Mutating a minibinder against a Sporomusaceae pyridoxamine 5'-phosphate oxidase N-terminal domain-containing protein

Target sequence: MTNETQCTKSLITINSEIKDVILASPFIALASVSETGQPHLIVVGKVKEIRDDSHLVFGVYKMDVTRQNLSQTGDLQVVAVSGKVGYRFTGKAVVQDSELVFSIHQVDTLL

Starting binder sequence: QEELRRMARFMLRDMVKSLGEPRVEAVLNGLIEEQPEMGRILKREIEKVAKELGVSIKLRPPKNQ

A model of the two together, with the target as the first chain:
């Protein structure tokens, strides 16, 4: 039976190499999209927490447009780079209790 | 700041391919306006990378007040 209301891919659990890049990255980019497809980019200095190896948690300071986009689409891409290694994470995010909680659905290696 | 330049290169190349130069310019100018401190760090690196990649974008200076 297919549930047409489930819009998520399987949750990805990340390994220690990927976690190390996220934690060492000096800047992390967050790209969201509005319901009309308009992209919005911000850059933050660090992840607040890697939760359960499958969620990235960020503070919500100065994120008004990002929060609005997430309330409409929930879509987020996250980019982290350390040294010569980088990753792009694709998935869904929600804002809960002054935290942005991002669920990882896809990981791409950057060249 | 090799990581910053590497991030800028990847994101600029990917965004131009998917969005086109005018939308990328708008997105990056929005970033600079919303985050002027980050804009001061990023603008120079993004401009260098844009020149390397042959991407035509014009970035506004970050606000100081």
């Amino acid at each position: 039976m297919t549930n047409e209301t489930q819009c998520t891919k399987s949750l990805i659990t990340i390994n220690s190499e990927i976690k190390d890049v996220i934690l060492a990255s000096p800047f992390i980019a967050l790209a969201s999209v509005s319901e009309t497809g308009q992209p919005h980019l911000i850059v933050v200095g660090k992840v607040k927490e890697i939760r359960d190896d499958s969620h990235l948690v960020f503070g919500v300071y100065k994120m008004d447009v990002t929060r609005q986009n997430l309330s409409q689409t929930g879509d987020l891409q996250v980019v982290a780079v350390s040294g010569k290694v980088g990753y792009r994470f694709t998935g869904k995010a929600v804002v809960q209790d002054s935290e942005l909680v991002f669920s990882i659905h896809q990981v791409d290696t950057l060249l | 700041q090799e990581e910053l330049r590497r991030m800028a290169r990847f994101m600029l190349r990917d965004m131009v391919k998917s969005l086109g130069e005018p939308r990328v310019e708008a997105v990056l100018n929005g970033l600079i306006e919303e985050q002027p401190e980050m804009g001061r760090i990023l603008k120079r690196e993004i401009e260098k990378v844009a020149k390397e990649l042959g991407v035509s974008i014009k970035l506004r200076p970050p606000k100081n007040q």

None of these binders was made or assayed, so every structure and every effect on binding is a prediction.

1. The first design changed L to I at position 4, in the binder's first helix, where the leucine lay against the target's loop residue F27. The mutation seemed to diminish predicted affinity. I4 still touched F27, so the contacts offered no explanation, though a beta-branched side chain is generally less comfortable in a helix.

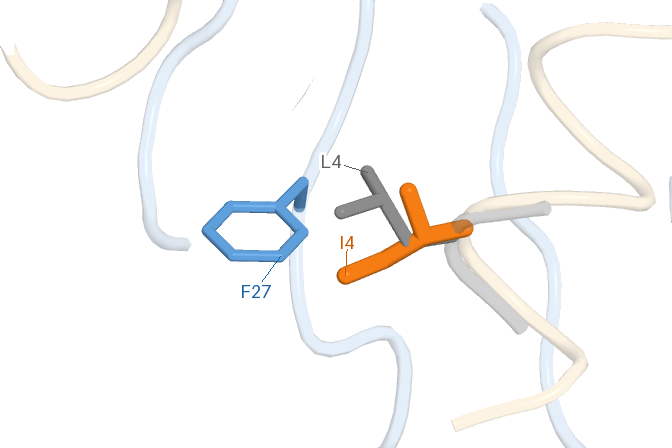
L to I at binder position 4 beside target F27, with the old side chain gray, the new one orange and target residues blue. Here and below, any dashes link polar atoms that lie close in one sampled model; the description keeps to bonds found in a majority of the models.

2. Three mutations came together: F to E at position 10, Q to M at 35 and L to I at 42. F10 had rested on target L110, the loop residue Q35 had touched I42 and hydrogen-bonded to the V43 backbone, and L42 had met V43. Against the parent, still the starting sequence, this design likely lost heavily on binding. It could not be placed reliably on the target. Burying a charge or giving up the amide could each have been costly.

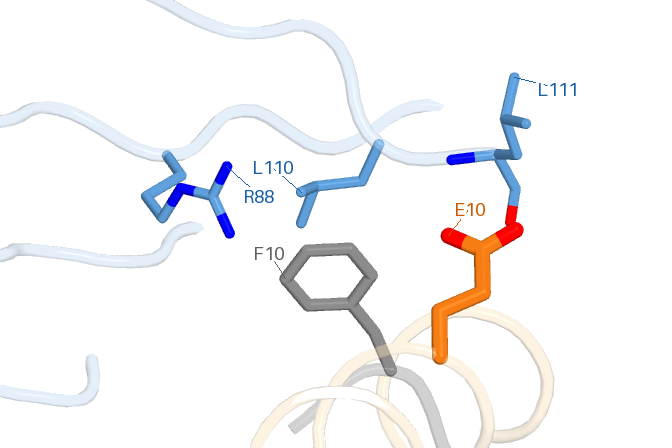
F to E at position 10, superposed on the parent's pose, with target R88, L110 and L111.

3. Next were E to N at position 3 and L to E at 4. E3 had lain along target P26, V81, S82 and G83, bonding to the G83 backbone, and L4 had touched F27. Predicted binding showed a loss relative to the parent. N3 kept the hydrogen bond and E4 still reached F27, but binder M11 left target A29. A carboxylate against an aromatic ring was a plausible, though unseparated, cause.

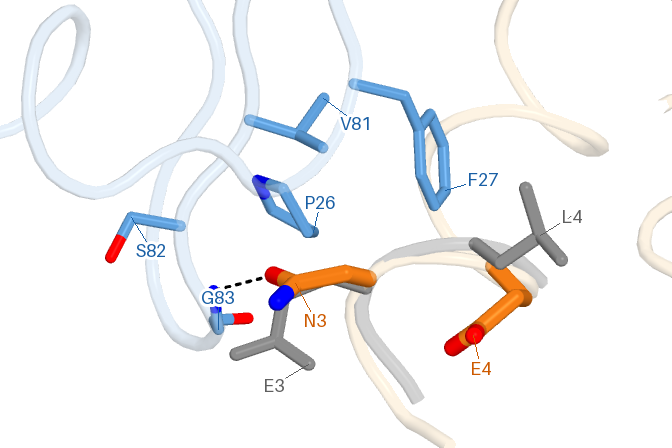
E to N at position 3 and L to E at 4, with target P26, F27, V81, S82 and G83.

4. This design changed R to N at position 6, where arginine had leaned on target V81 and K84 and bonded to the G83 backbone. It seemed that the mutation, in this parent, was inconsequential for predicted binding. N6 retained only the hydrogen bond, suggesting that the long arm of arginine had added little. R6 stayed.

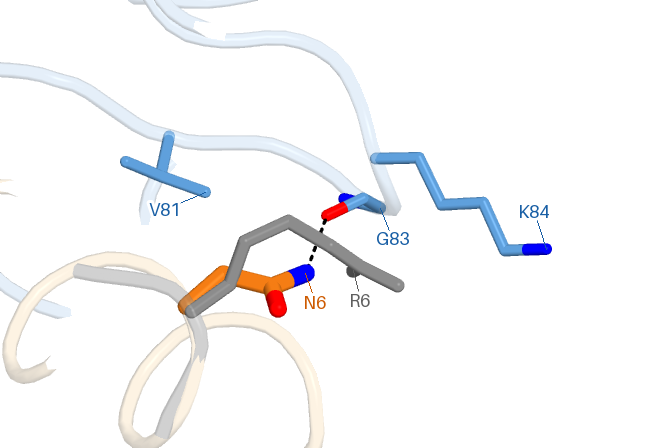
R to N at position 6, with target V81, G83 and K84.

5. The same arginine, with its contacts to target V81, G83 and K84, was then changed from R to Q. For this variant, the computed affinity held steady. Q6 touched V81 and made no bond to G83, so that bond also looked dispensable here. The parent was unchanged.

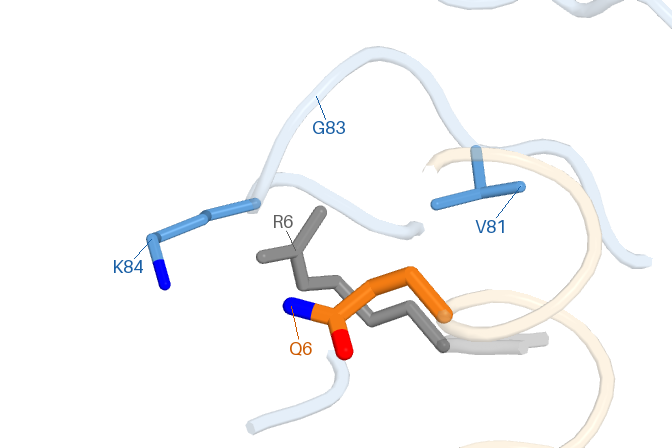
R to Q at position 6, with target V81, G83 and K84.

6. The first helix took M to F at position 7, D to S at 14 and M to L at 15. M7 had touched target F27 and V81, D14 had formed a salt bridge with R88, and M15 had rested on L41. The set seemed to enhance predicted affinity, and it became the parent. F7 added I28, A29 and V43 to the methionine's partners, S14 hydrogen-bonded to R88, and L15 only grazed L41. Binder R13 also picked up the L111 backbone. Better filling of the hydrophobic strand surface by the ring was an attractive explanation, but F7 was not tried alone.

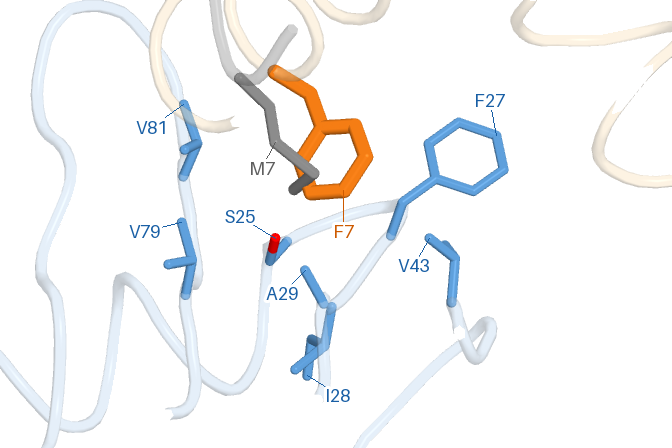
M to F at position 7, with target F27, I28, A29, V43 and V81.

7. The mutations were L to F at position 4, R to L at 13 and Q to E at 35. Their partners had been, respectively, target F27, the L111 backbone, and I42 with the V43 backbone. Against the new parent, the design likely lost on binding by a wide margin, and no trustworthy complex emerged. Neither leucine nor glutamate normally donates a side-chain hydrogen bond, which may have mattered, as may the added bulk at position 4.

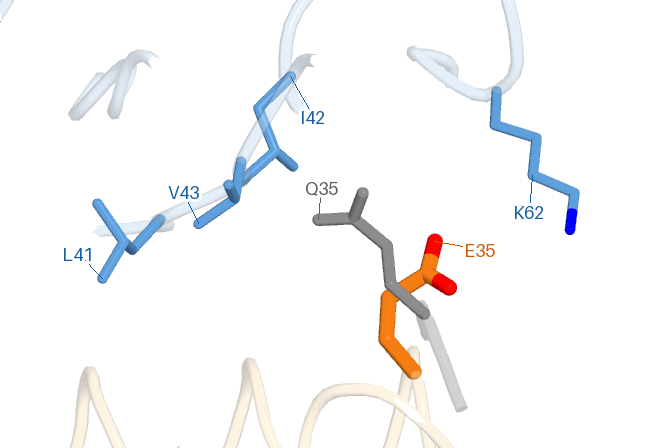
Q to E at position 35, with target L41, I42, V43 and K62.

8. This design combined F to I at position 10, R to P at 13 and I to E at 41. F10 had covered target V81, V85, G86, L110 and L111, R13 had bonded to the L111 backbone, and binder I41, in the third helix, had touched F27. The result for predicted binding was a large loss. I10 reached only V81 and L110, while P13 and E41 made no lasting contact. Binder M11 and L19 also came away from A29 and P39, as might happen if proline distorted the first helix.

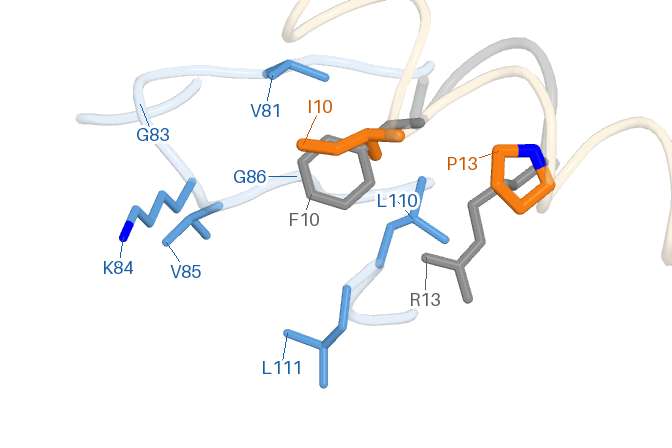
F to I at position 10 and R to P at 13, with target V81, V85, G86, L110 and L111.

9. The second helix received V to A at position 27, L to I at 31 and E to Q at 34. V27 had sat on target P39 and L41, L31 had spanned L41, I42 and V43, and E34 had hydrogen-bonded to H40. The combination seemed strongly unfavorable to predicted binding, and the binder's position became uncertain. Modest as each change was, all three faced one target strand, and together they may have spoiled the fit along it.

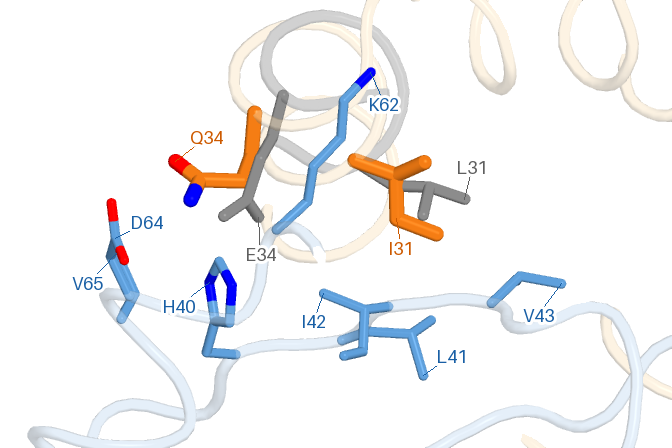
L to I at position 31 and E to Q at 34, with target H40, L41, I42 and V43.

10. R to N at position 6 returned, now in the parent carrying F7, S14 and L15, where arginine lay against target G83 and K84. The predicted affinity improved, and N6 was carried forward. The asparagine hydrogen-bonded to the G83 backbone, while binder F10 lost its contact with G86. In this background arginine had lacked that bond, whereas in design 4 it already had it, which may be why the same mutation paid off only here.

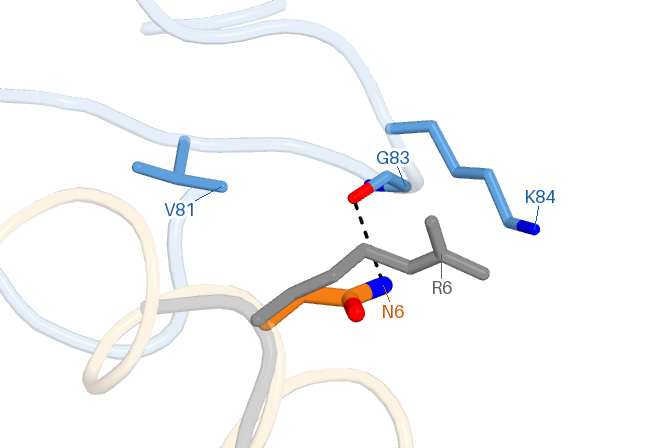
R to N at position 6, with target V81, G83 and K84.

11. Here the mutations were F to Y at position 7, R to G at 13 and L to F at 31. F7 had occupied the patch of target F27, I28, A29, V43 and V81, R13 had held the L111 backbone, and L31 had covered L41 through V43. They seemed to diminish predicted affinity. Y7 bonded to the A29 and V79 backbones but gave up packing on A29 and V43, G13 had no stable partner, and F31 lost I42. The new hydrogen bonds apparently did not repay the lost contacts, or the cost of glycine in a helix.

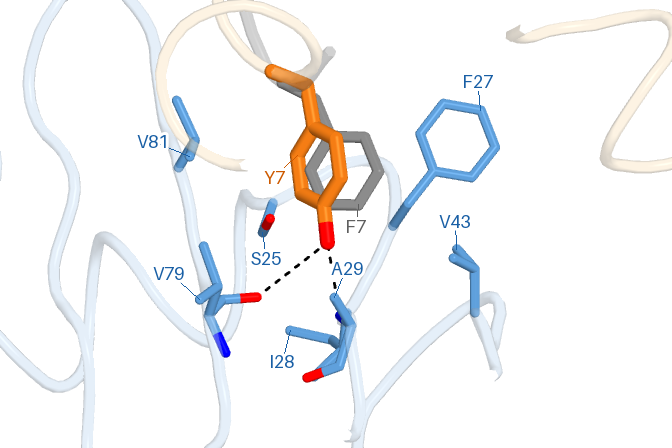
F to Y at position 7, with target F27, I28, A29, V43, V79 and V81.

12. A single mutation, L to Q at position 42, replaced a third-helix leucine that touched target V43. Against the parent, it likely lost badly on binding. Q42 left V43 and merely brushed F27. That was a large effect for so small a contact, so the leucine may also have helped hold the binder's helices together.

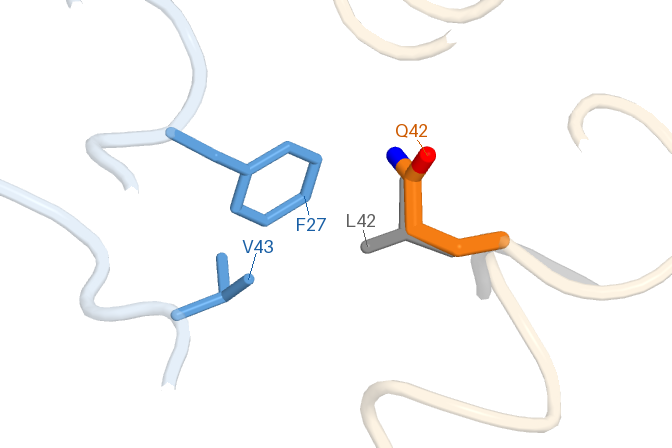
L to Q at position 42, with target F27 and V43.

13. This design had E to A at position 3, F to I at 10 and M to L at 38. E3 had bonded to the target's G83 backbone, F10 had covered V81, K84, V85, L110 and L111, and M38 had touched F27 and V43. Modelled binding showed a loss relative to the parent. A3 scarcely reached P26, I10 met V81, G86 and L110, and L38 kept the methionine's partners. Binder F7, I41 and L42 each shed contact too. As in design 8, isoleucine covered less than the ring had, though it could not be blamed alone.

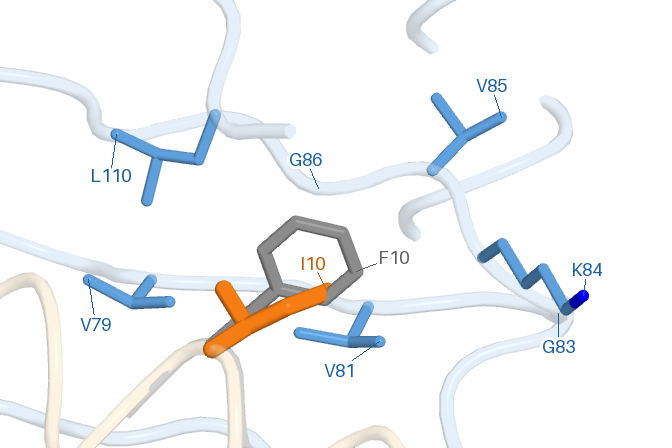
F to I at position 10, with target V81, K84, V85, G86 and L110.

14. N to Q at position 6 was paired with F to Y at 10. N6 had held the target's G83 backbone, and F10 had lain between V81, K84 and V85 and the C-terminal leucines. The pair seemed inconsequential for predicted binding and was not kept. Q6 only skimmed its neighbors and binder E3 lost its bond to G83, while Y10 traded V85 for a hydrogen bond to the K84 backbone.

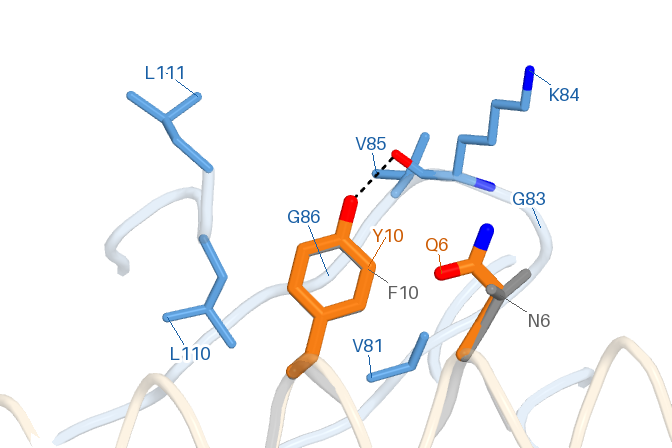
N to Q at position 6 and F to Y at 10, with target V81, G83, K84, V85, L110 and L111.

15. F to Y at position 10 was then made alone, on the same target patch running from V81 to L111. The computed affinity held steady, and F10 stayed. Y10 again bonded to the K84 backbone, and binder K17 came close to the like-charged R88. Either aromatic ring appeared to serve. The tie also implied that Q6 had cost little in design 14, so the G83 bond was probably not the whole story behind design 10.

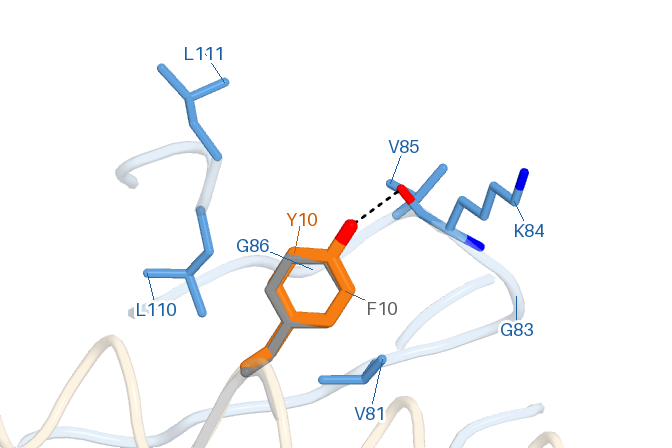
F to Y at position 10, with target V81, K84, V85, L110 and L111.

16. The mutations were R to F at position 23, L to V at 28 and Q to V at 35. In the second helix, R23 had bonded to the target's G37 backbone and leaned on P39, while L28 had hardly touched L41; Q35 had held I42 and the V43 backbone. The set seemed to diminish predicted affinity sharply, leaving no dependable binding mode. It removed side chains that bonded to the target backbone at both ends of that helix, which may have unmoored it.

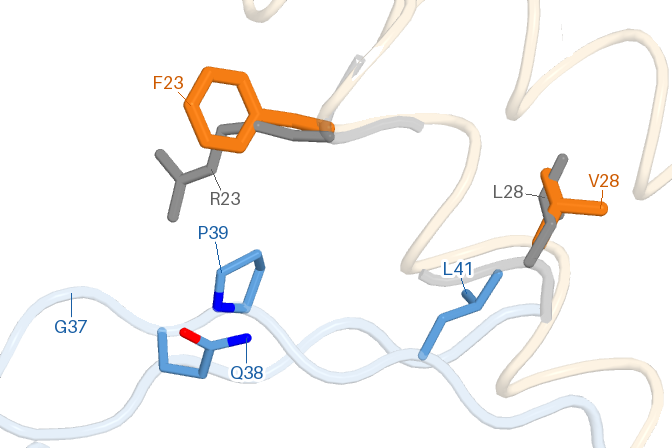
R to F at position 23 and L to V at 28, superposed on the parent's pose, with target G37, Q38, P39 and L41.

17. Next came N to A at position 6, L to Q at 19 and E to D at 34, whose target partners had been the G83 backbone, P39 and H40. Against the parent, the design likely lost a great deal on binding. A6 barely met V81 and G83, Q19 stayed on P39, and D34 only grazed H40. Aspartate was probably too short to keep the hydrogen bond, and glutamine may have been too polar for the proline surface.

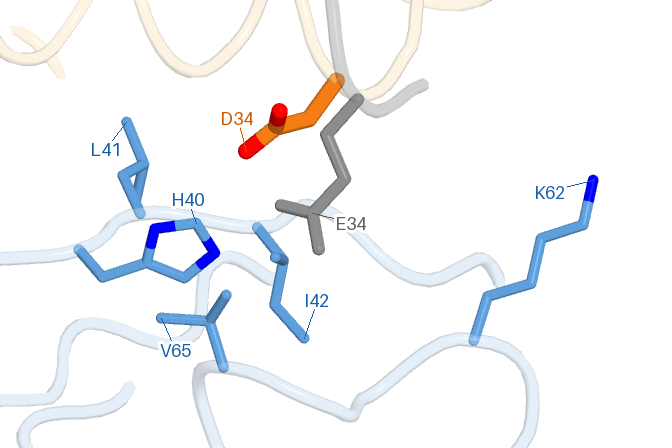
E to D at position 34, with target H40, L41 and I42.

18. This design changed E to Y at position 3 and L to F at 19, at opposite ends of the first helix. E3 had bonded to the target's G83 backbone, and L19 had touched P39. Predicted binding showed a gain, and the design became the parent. Y3 lay against P26, F27 and V81 and hydrogen-bonded to S25 and the F27 and V81 backbones. F19 extended from P39 to A31 and V33. Binder M11 and L15 settled onto L41, although L42 left V43. Both rings plausibly filled unused surface, and their shares could not be separated.

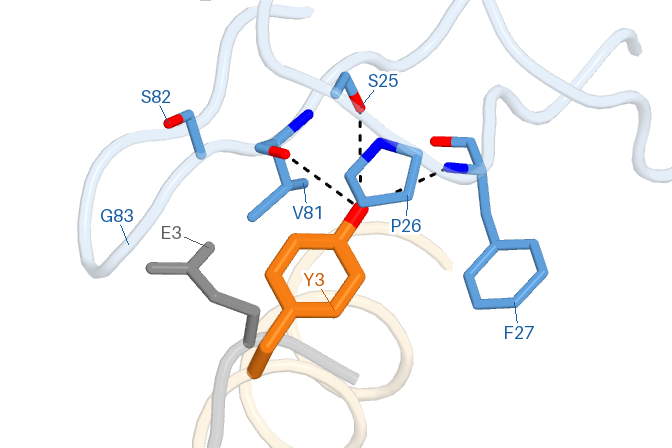
E to Y at position 3, with target S25, P26, F27 and V81.

19. Two reversions, Y to E at position 3 and F to M at 7, accompanied S to R at 18. Y3 had engaged target S25, P26, F27 and V81, F7 had filled the neighboring hydrophobic patch, and S18 had hydrogen-bonded to Q77 and R88. In this parent the set seemed strongly unfavorable to predicted binding. E3 returned to G83, M7 reached only F27 and V81, and R18 hardly touched Q77. Binder F10 also lost K84, V85 and G86. This fitted a role for the two rings, though placing arginine near R88 could also have hurt.

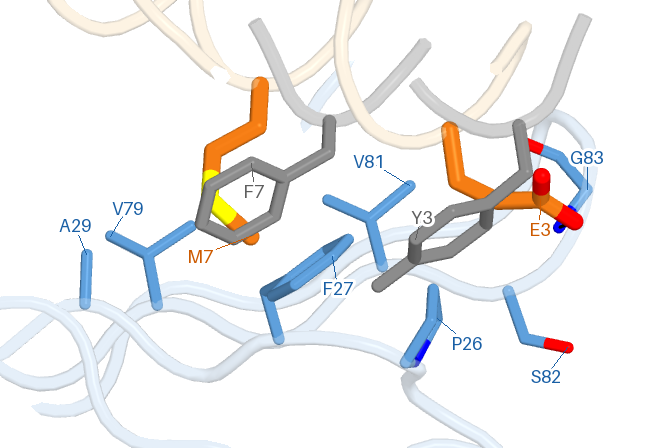
Y to E at position 3 and F to M at 7, with target P26, F27, A29, V81 and G83.

Design 18 was the best overall, with a confidently modelled interface and far better predicted binding than the start. It carried Y3, N6, F7, S14, L15 and F19, and its sequence was: QEYLRNFARFMLRSLVKSFGEPRVEAVLNGLIEEQPEMGRILKREIEKVAKELGVSIKLRPPKNQ

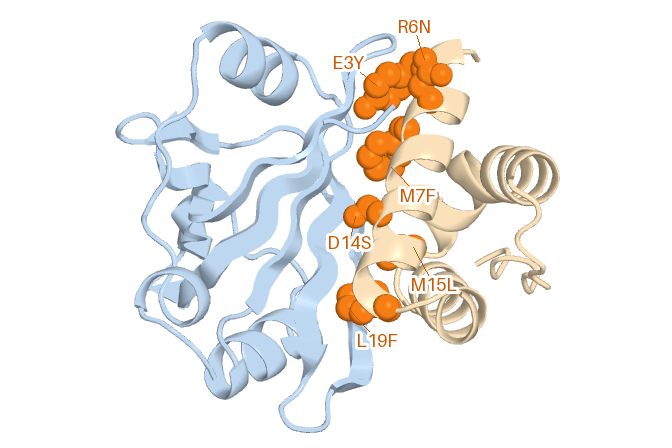
The final complex, with the target pale blue, the binder pale orange and the side chains that differ from the start as orange spheres.

The predictions favored large aromatic side chains along the binder's first helix: tyrosine at 3 beside target S25 to F27, phenylalanine at 7 over A29, V43 and V81, either ring at 10 against the C-terminal leucines, and phenylalanine at 19 over A31, V33 and P39. Leucine was preferred to isoleucine at 4 and to glutamine at 42. Position 6 was fairly tolerant, with asparagine beating arginine in one background, and small polar serines at 14 and 18 suited R88.

The rest of the modelled interface rested on binder V27, L31, M38 and I41 covering target P39, L41 to V43 and F27, with hydrogen bonds from R13, R23, E34 and Q35. Every design that replaced one of those polar residues fared worse, though always with other mutations present. The predictions argued against charged or polar side chains on the hydrophobic contacts, proline or glycine within the first helix, and shortening the side chains that reached the target's H40 strand.